What is the target, and how does the starting design sit on it? The target is a VOC family protein from Limosilactobacillus, possibly one domain of a longer chain. The binder is a nanobody of 124 residues, and each chain is numbered straight through from its first residue. Everything told here, structures and outcomes alike, is computed by a structure prediction model, not measured, and real binding may differ.

The target's sequence: MRMRRLDDITIFVRDLEKSRLFYHELFDMPIIDDQSAADLVTVRCGHQLIRLRAADEAHQSMIGKAAFSMVARDSMHDIVHHFISYEVDVKEQPHQANGAEGAMEEIKIADPDNNTINVVVYQNK

The starting binder's sequence: DVQLVESGGGLVQPGGSLRLSCAYSGSTSSISIIDWYRQAPGKERELVAGIVIAHGGGADSTNYADSVKGRFTISRDSAKNTVYLQMNSLKPEDTAVYYCNAILNEGGKFRHYWGQGTQVTVSS

Co-folded model of the target and the binder:
Amino acid sequence: MRMRRLDDITIFVRDLEKSRLFYHELFDMPIIDDQSAADLVTVRCGHQLIRLRAADEAHQSMIGKAAFSMVARDSMHDIVHHFISYEVDVKEQPHQANGAEGAMEEIKIADPDNNTINVVVYQNK
Amino acid sequence: DVQLVESGGGLVQPGGSLRLSCAYSGSTSSISIIDWYRQAPGKERELVAGIVIAHGGGADSTNYADSVKGRFTISRDSAKNTVYLQMNSLKPEDTAVYYCNAILNEGGKFRHYWGQGTQVTVSS
Repeated sequence: MRMRRLDDITIFVRDLEKSRLFYHELFDMPIIDDQSAADLVTVRCGHQLIRLRAADEAHQSMIGKAAFSMVARDSMHDIVHHFISYEVDVKEQPHQANGAEGAMEEIKIADPDNNTINVVVYQNK
Repeated sequence: DVQLVESGGGLVQPGGSLRLSCAYSGSTSSISIIDWYRQAPGKERELVAGIVIAHGGGADSTNYADSVKGRFTISRDSAKNTVYLQMNSLKPEDTAVYYCNAILNEGGKFRHYWGQGTQVTVSS
């Protein structure tokens, strides 16, 4: 069996509306399926999906336990200014790192549940 | 807190060059970005160029307004805690007060600090 790519991730959230606004507005991610009555909203990040699921009592311990990276095409300079405009909580200042495509710049921010979101930019080509 | 001191402004003929300096001091390890802004009389302050400070030894990333690309170069000397703006092929429309701005990440929040500005006048 050979896996081809990640299709989606699921993030358990405390406040579904707040997380929906964060991902949709900050990252310009289209809402492709809004099932808020079923505690689920799905947004698109490029070729992948992010499923935002309101945590029930059985899943409270999963809130804030996610960490993942997303690639931006903007410059790190413009990304930082964008985050200032949205008053984003920054966990780590911009720094150099290595990712799936090689050398990159990375900034670490917090989402509404204090999940670690790595926003990364590759400078090749 | 950081303090910013701009210098290097002056009067220059069209086609000439100037180098502006922004010396920064204080909580310098918290600086994420240093930007140059300019403000001409009767106009709003506009971004000219910016530099993302690479903590940990990597190369700094730079950004430029379209109106200055190819003419202006931003750089940093980390040993001197100074950011430079090299301005070549100056035009009368580059006449403005130039301001240095530092953006710090302090406790997960960004803070802005401004210098006093330095006048650049491009005129015959």

In the modelled complex, the binder covers a target helix (M76 to I84), the loop after it (E87 to P94) and nearby strand residues H95, Q96 and E105. From the binder's CDR1, I33 lies against the target's H77 and V80, while D35 hydrogen-bonds to H77 and H81. From CDR2, V52 rests on M76, H77 and P94. From CDR3, F110 covers V80, I84 and V90, K109 forms a salt bridge with D89, and G108 pairs backbone to backbone with V90. Framework residues L47, S61 and N63 add contacts at the edge.

Take V52T+G58Y, in CDR2. V52 touches the target's M76, H77 and P94, and G58 only grazes Q96. Does this candidate still hold onto the target as well as before? No, it is predicted to hold on less well, so the starting design remains the running best. T52 keeps only M76, while Y58 gains fuller contact with Q96. Threonine is more polar than valine, which may suit this greasy patch less, though the two substitutions are not separated.

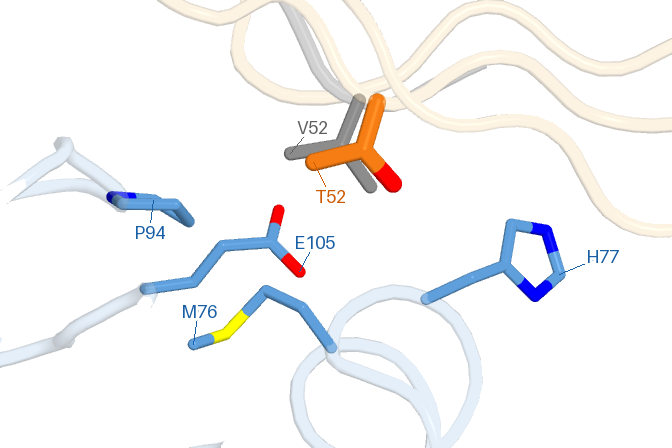
Close-up of V52T, with the old side chain in gray, the new one in orange and the target's M76, H77, P94 and E105 in blue. Throughout, dashed lines are the polar contacts of just the one model drawn; the text follows the consensus of the predictions, so the two can differ.

S32 in CDR1 lies lightly against the target's Q93 and P94. Which better describes the S32V candidate: a stronger predicted binder than the running best, or a weaker one? Neither; it is expected to bind about equally, and it is not carried forward. V32 makes fuller contact with Q93 and P94 and reaches V80, but G108 loses its backbone pairing with V90. The greasy gain and the lost hydrogen bond may roughly cancel.

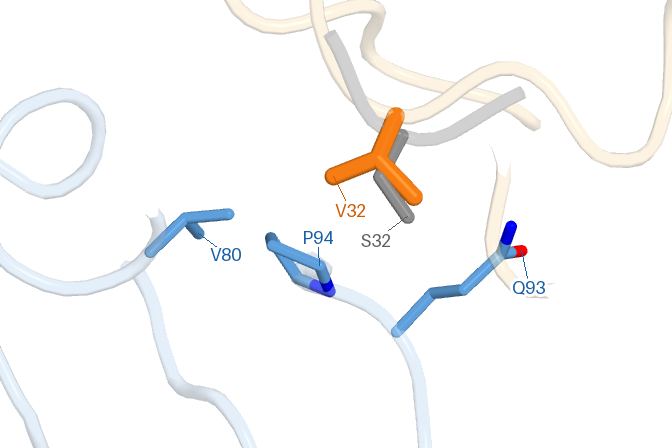
Close-up of S32V, with the target's V80, Q93 and P94.

D35, also in CDR1, hydrogen-bonds to the target's H77 and H81 and lies against H77. What should we predict for complex formation with D35A? Complex formation is predicted to be disfavoured, and the running best stays. A35 has no steady contact with the target. Nearby, I103 gains V80 and H112 gains I84, while N63 loses its hydrogen bond to D78. Alanine cannot hydrogen-bond through its side chain, so the two histidines probably lose a partner that the new greasy contacts do not replace.

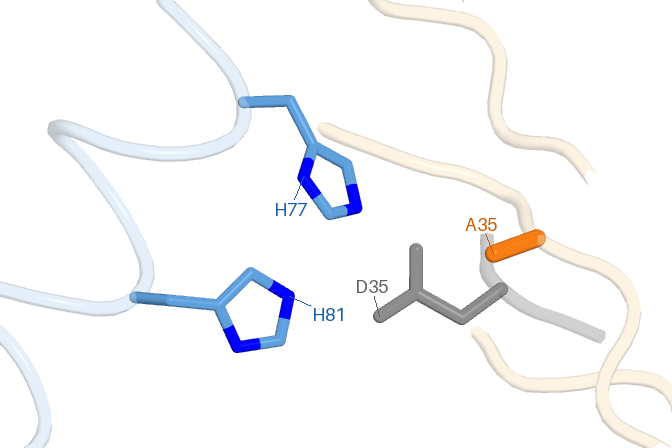
Close-up of D35A, with the target's H77 and H81.

How might I33R affect how well the binder recognises the target, given that I33 sits against the target's H77 and V80? Recognition is predicted to suffer badly, and the substitution is dropped. The model finds no dependable placement for this variant, so there are no new contacts to read. A likely reason is that arginine puts a long, charged side chain where a compact, greasy one had been.

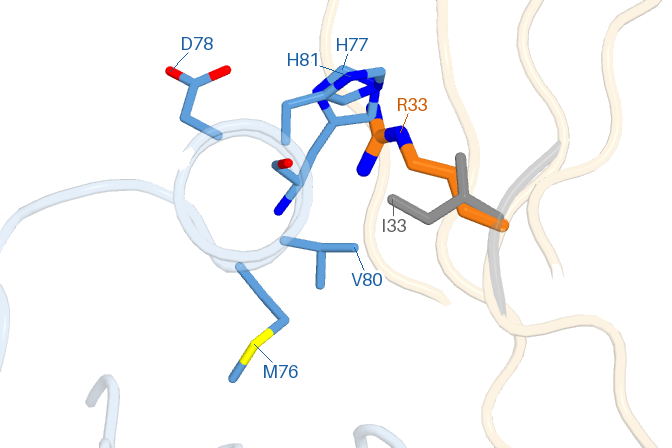
Close-up of I33R, the variant laid onto the earlier design's pose, with the target's M76, H77, D78, V80 and H81.

Now D35L+I53S. D35 hydrogen-bonds to the target's H77 and H81, and I53 in CDR2 makes only slight contact with P94. After these substitutions, does the binder bind the target more or less avidly? Much less avidly, by prediction, and the running best is unchanged. Again the modelled pose is too uncertain to yield contacts. Leucine is greasy and cannot replace aspartate's hydrogen bonds, which may be much of the trouble, but the part played by I53S is unknown.

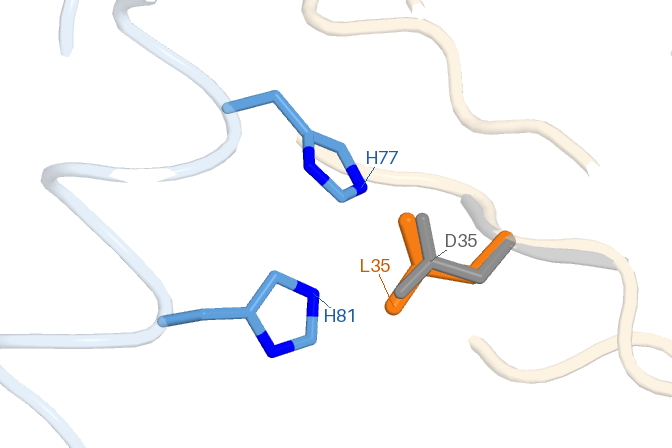
Close-up of D35L, the variant laid onto the earlier design's pose, with the target's H77 and H81.

In CDR3, N105 touches the target's V90 and Q93, and F110 covers V80, I84 and V90. Does N105L+F110N still hold onto the target as well as before? Yes, just about as well, according to the model, and neither substitution is kept. L105 now covers V80, I84 and V90, and its backbone hydrogen-bonds to Q93. N110 touches I84 and hydrogen-bonds to that residue's backbone. H55 gains contacts with Q93 and P94, while L47, N63 and G108 each lose one. Perhaps the pair simply trades roles, with the greasy side chain now at 105.

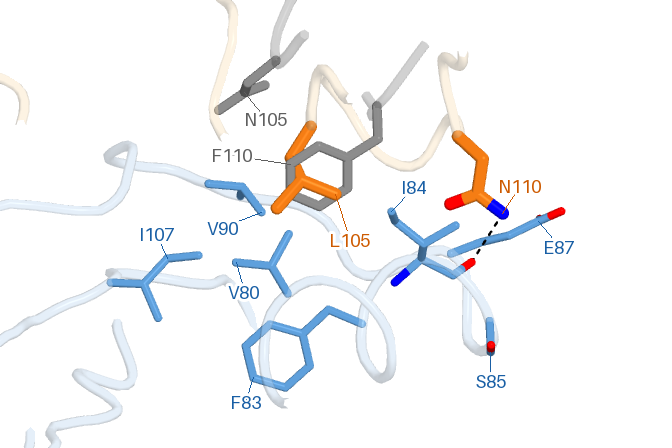
Close-up of N105L+F110N, with the target's V80, F83, I84, S85, E87, V90 and I107.

The same two residues, N105 on V90 and Q93 and F110 on V80, I84 and V90, can change differently. Which better describes N105Q+F110L: a stronger predicted binder than the running best, or a weaker one? A stronger binder, and both substitutions are carried forward. Q105 still touches V90 and its side chain now hydrogen-bonds to that residue's backbone. L110 keeps I84 and V90, while I103 picks up V80 and H112 picks up I84. N63 loses its bond to D78. The pair may work because position 110 stays greasy while 105 stays polar with a longer reach, though neither change is tested alone.

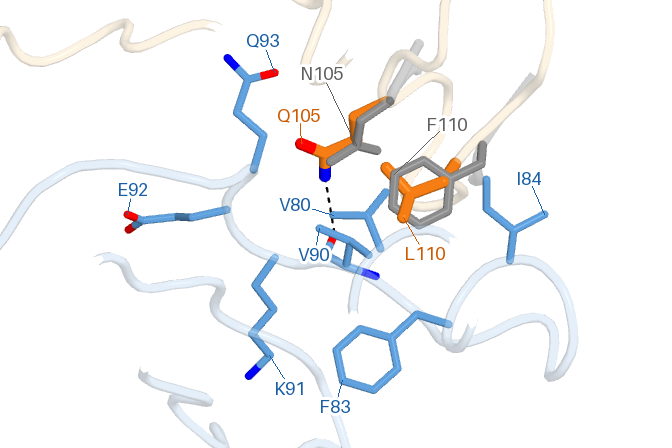
Close-up of N105Q+F110L, with the target's V80, F83, I84, V90, K91, E92 and Q93.

In the new running best, S32 hydrogen-bonds to the target's Q93 and touches P94, while K109 makes a salt bridge with D89 and a hydrogen bond to the backbone of E87. What is the likely effect of S32N+K109H on complex formation? It is predicted to be disfavoured, so both substitutions are left behind. N32 keeps P94 but not the bond to Q93, and H109 makes only slight contact with D89. Histidine is less reliably positive than lysine, which may weaken the attraction to D89; the share due to S32N cannot be told.

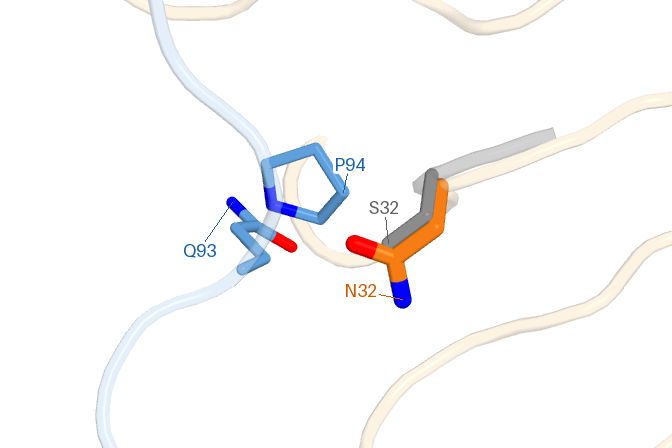
Close-up of S32N, with the target's Q93 and P94.

Consider S29K+S32R in CDR1. The backbone of S29 hydrogen-bonds to the target's Q93, and the side chain of S32 bonds to Q93 and touches P94. How does this candidate affect recognition of the target? Recognition is expected to suffer greatly, and the running best stands. The model offers no trustworthy pose. Two small residues have become long and positively charged, which this close-fitting edge may not accommodate, but the pair does not show which one matters more.

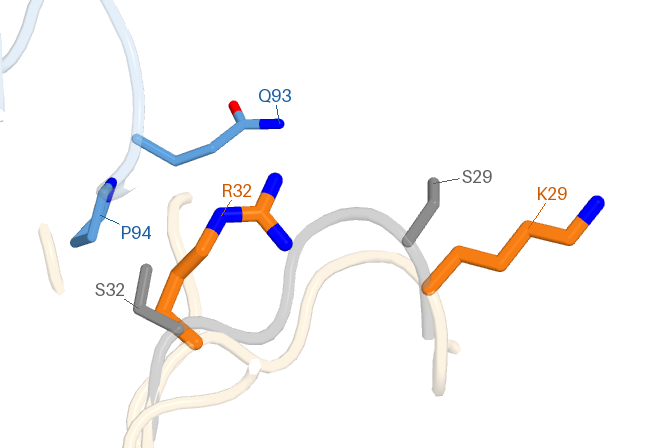
Close-up of S29K+S32R, with the target's Q93 and P94.

H112, near the end of CDR3, lies against the target's I84. After H112M, does the binder bind the target more or less avidly? More avidly, the model suggests, and M112 joins the running best. M112 still meets I84. Elsewhere, H55 gains a backbone pairing with Q96, and the side chain of Q105 gains a bond to the backbone of Q93. Methionine is greasier than histidine, so it is probably the better match for an isoleucine.

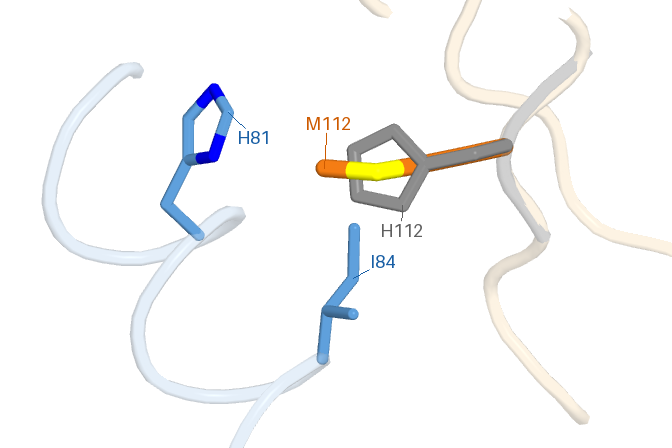
Close-up of H112M, with the target's H81 and I84.

Next is S32V+A54H. S32 hydrogen-bonds to the target's Q93 and touches P94; A54 in CDR2 has no steady contact. Does this candidate still hold onto the target as well as before? Yes, and the prediction is that it holds better, so both substitutions are carried forward. V32 touches V80, Q93 and P94. H54 reaches P94, H95, Q96 and E105, hydrogen-bonding to the last two. V52 and A59 gain contacts, while H55 and Q105 each lose a hydrogen bond. Since S32V alone made little difference in the starting design, H54 may supply much of the gain, but the background has changed since then.

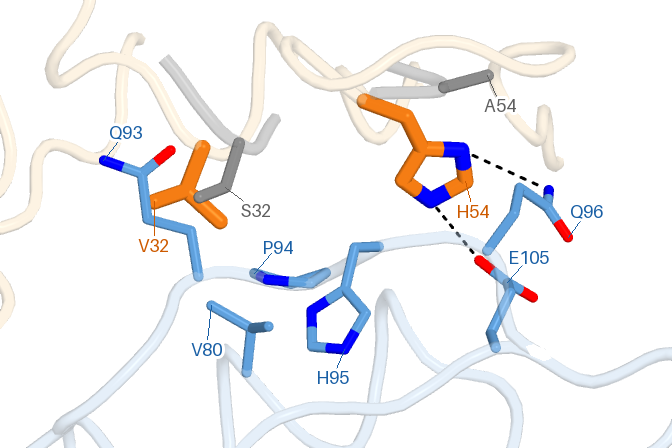
Close-up of S32V+A54H, with the target's V80, Q93, P94, H95, Q96 and E105.

V32 now touches the target's V80, Q93 and P94, and G108 pairs through its backbone with V90. Which better describes V32F+G108A: a stronger predicted binder than the running best, or a weaker one? A much weaker one, and the running best is kept. Yet F32 touches the same three residues, and A108 keeps the backbone pairing and adds D89. V52 and H54 do lose P94, and Q105 exchanges its bond to the side chain of Q93 for one to its backbone. These contacts do not readily explain so large a drop, nor show which substitution causes it.

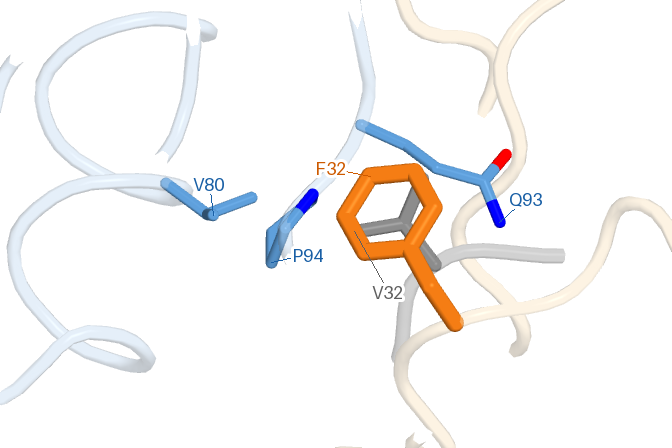
Close-up of V32F, with the target's V80, Q93 and P94.

E106, in CDR3, has no steady contact with the target. What would you predict for complex formation after E106R? It is predicted to be left essentially unaffected, and the substitution is not adopted. R106 makes no steady contact either, though Q105 loses its hydrogen bond to Q93. The charge reversal probably matters little because the side chain lies away from the target.

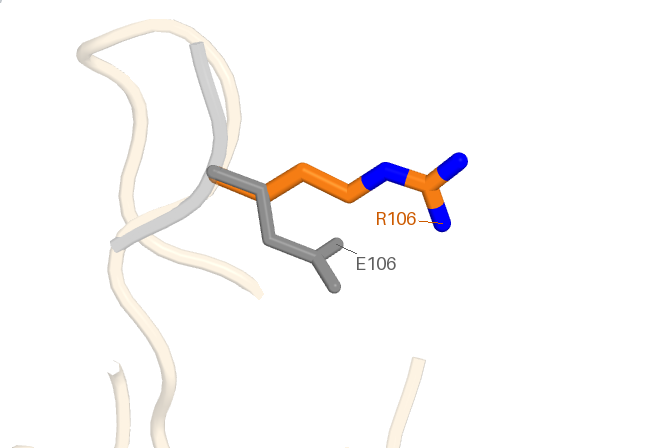
Close-up of E106R, where no target residue is close enough to be drawn.

Suppose the candidate is D35N+G108M. D35 hydrogen-bonds to the target's H77 and H81 and lies against H77, and G108 pairs with the backbone of V90. How is recognition of the target affected? It looks essentially the same in the model, and the running best does not change. N35 keeps both hydrogen bonds, though not the closer contact with H77. M108 keeps the backbone pairing and touches D89, V90 and K91, while L110 loses F83. Asparagine is also polar, which may be why the histidines are still satisfied.

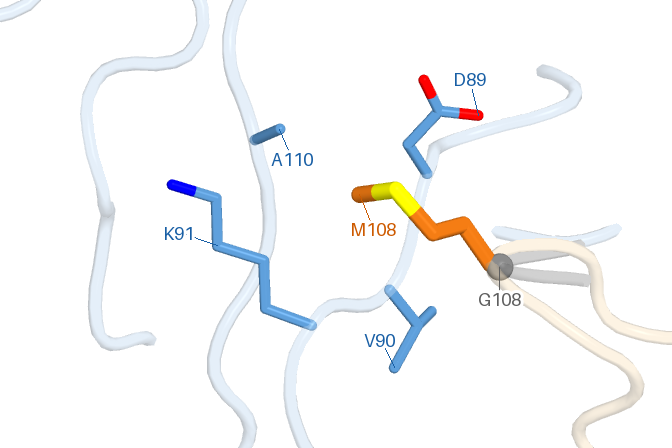
Close-up of G108M, with the target's D89, V90, K91 and A110.

S29 hydrogen-bonds to the target's Q93 through its backbone. After S29T, does the binder bind the target more or less avidly? Apparently neither; predicted binding is about unchanged, and S29 stays. T29 makes the same backbone bond. Threonine is only a little larger than serine and similarly polar, so the small change is probably easy to absorb.

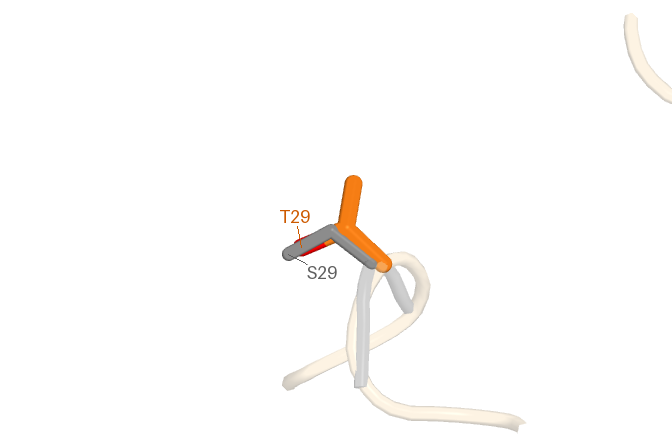
Close-up of S29T, where no target residue is close enough to be drawn.

I33 lies against the target's H77 and V80, and G50 in CDR2 just brushes H77. Does I33A+G50Q still hold onto the target as well as before? No, it is predicted to hold on far less well, and both substitutions are rejected. A33 retains only slight contact with H77. Q50 touches and hydrogen-bonds to H77, K109 gains E87 and L110 gains V80, but N63 loses H77 and L110 loses F83. Alanine's smaller side chain probably leaves the greasy spot underfilled, though G50Q may also contribute.

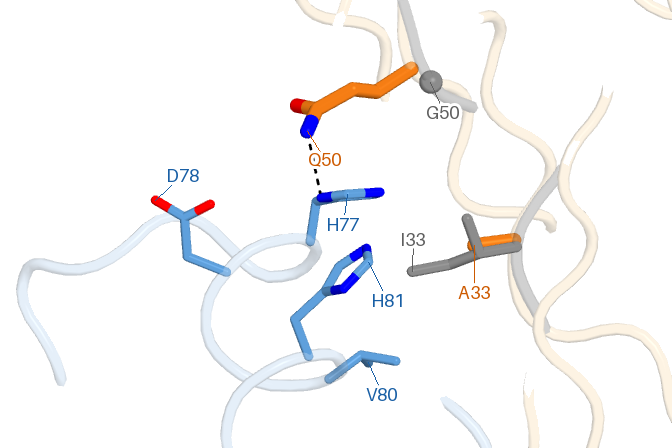
Close-up of I33A+G50Q, with the target's H77, D78, V80 and H81.

With G50 brushing the target's H77 and G108 pairing with the backbone of V90, which better describes G50I+G108S: a stronger predicted binder than the running best, or a weaker one? A weaker one, so neither substitution is retained. I50 contacts H77 more fully, and S108 keeps the backbone pairing while hydrogen-bonding to D89. But V32 loses V80, and D35 loses its contact with H77 and its bond to H81. The bulk of isoleucine may disturb these neighbours, although the pair leaves the cause open.

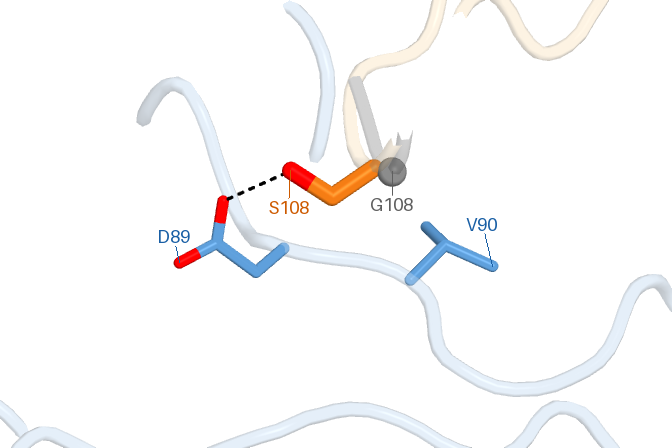
Close-up of G108S, with the target's D89 and V90.

G108 can also change alone, to lysine; its present contact is the backbone pairing with the target's V90. What is the predicted effect of G108K on complex formation? Little or none, and G108 is kept. K108 preserves the pairing and comes close to D89. Q105 now bonds to the backbone of Q93 instead of its side chain, and L110 loses F83. Lysine's positive charge should suit D89, but K109 already serves that residue, so a second lysine may add little.

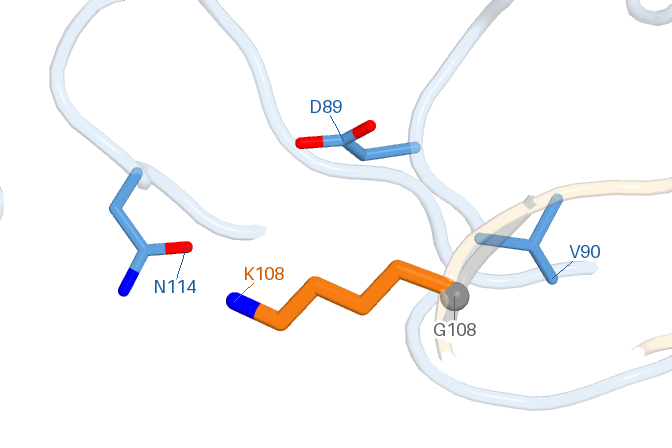
Close-up of G108K, with the target's D89, V90 and N114.

Which design, then, is the overall best? It is the running best that carries S32V, A54H, N105Q, F110L and H112M, and it is predicted to be a far stronger binder than the starting design.

The final binder's sequence: DVQLVESGGGLVQPGGSLRLSCAYSGSTSSIVIIDWYRQAPGKERELVAGIVIHHGGGADSTNYADSVKGRFTISRDSAKNTVYLQMNSLKPEDTAVYYCNAILQEGGKLRMYWGQGTQVTVSS

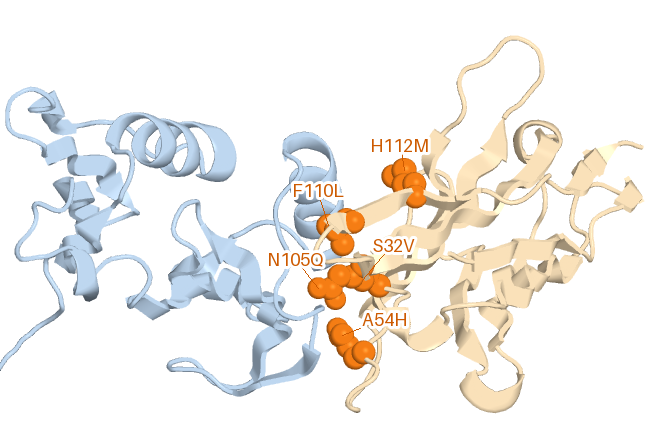
The whole final complex, with the target in pale blue, the binder in pale orange and the side chains that differ from the start as orange spheres.

What does this target want from a binder? The predictions favor a greasy centre framed by polar contacts. Position 33 wants a greasy side chain against H77 and V80: arginine fares very badly there, and alanine does too, though alongside G50Q. Position 35 wants a hydrogen-bonding side chain for H77 and H81; aspartate serves, asparagine seems tolerated, and alanine costs binding. Greasy leucine at 110 and methionine at 112 suit I84, the latter with clearer support because it was changed alone.

Around the rim, histidine at 54 is a promising partner for Q96 and E105, and glutamine at 105 for V90 and Q93, though each arrived with another change. Valine is acceptable at 32, while pairs that placed asparagine, arginine or phenylalanine there all did worse. Lysine at 109 is worth keeping opposite D89. Position 108 tolerates lysine, and seemingly methionine, without gain, and 106 offers little leverage. The main things to avoid are charge at 33, loss of hydrogen bonding at 35 and, more tentatively, added bulk at 50.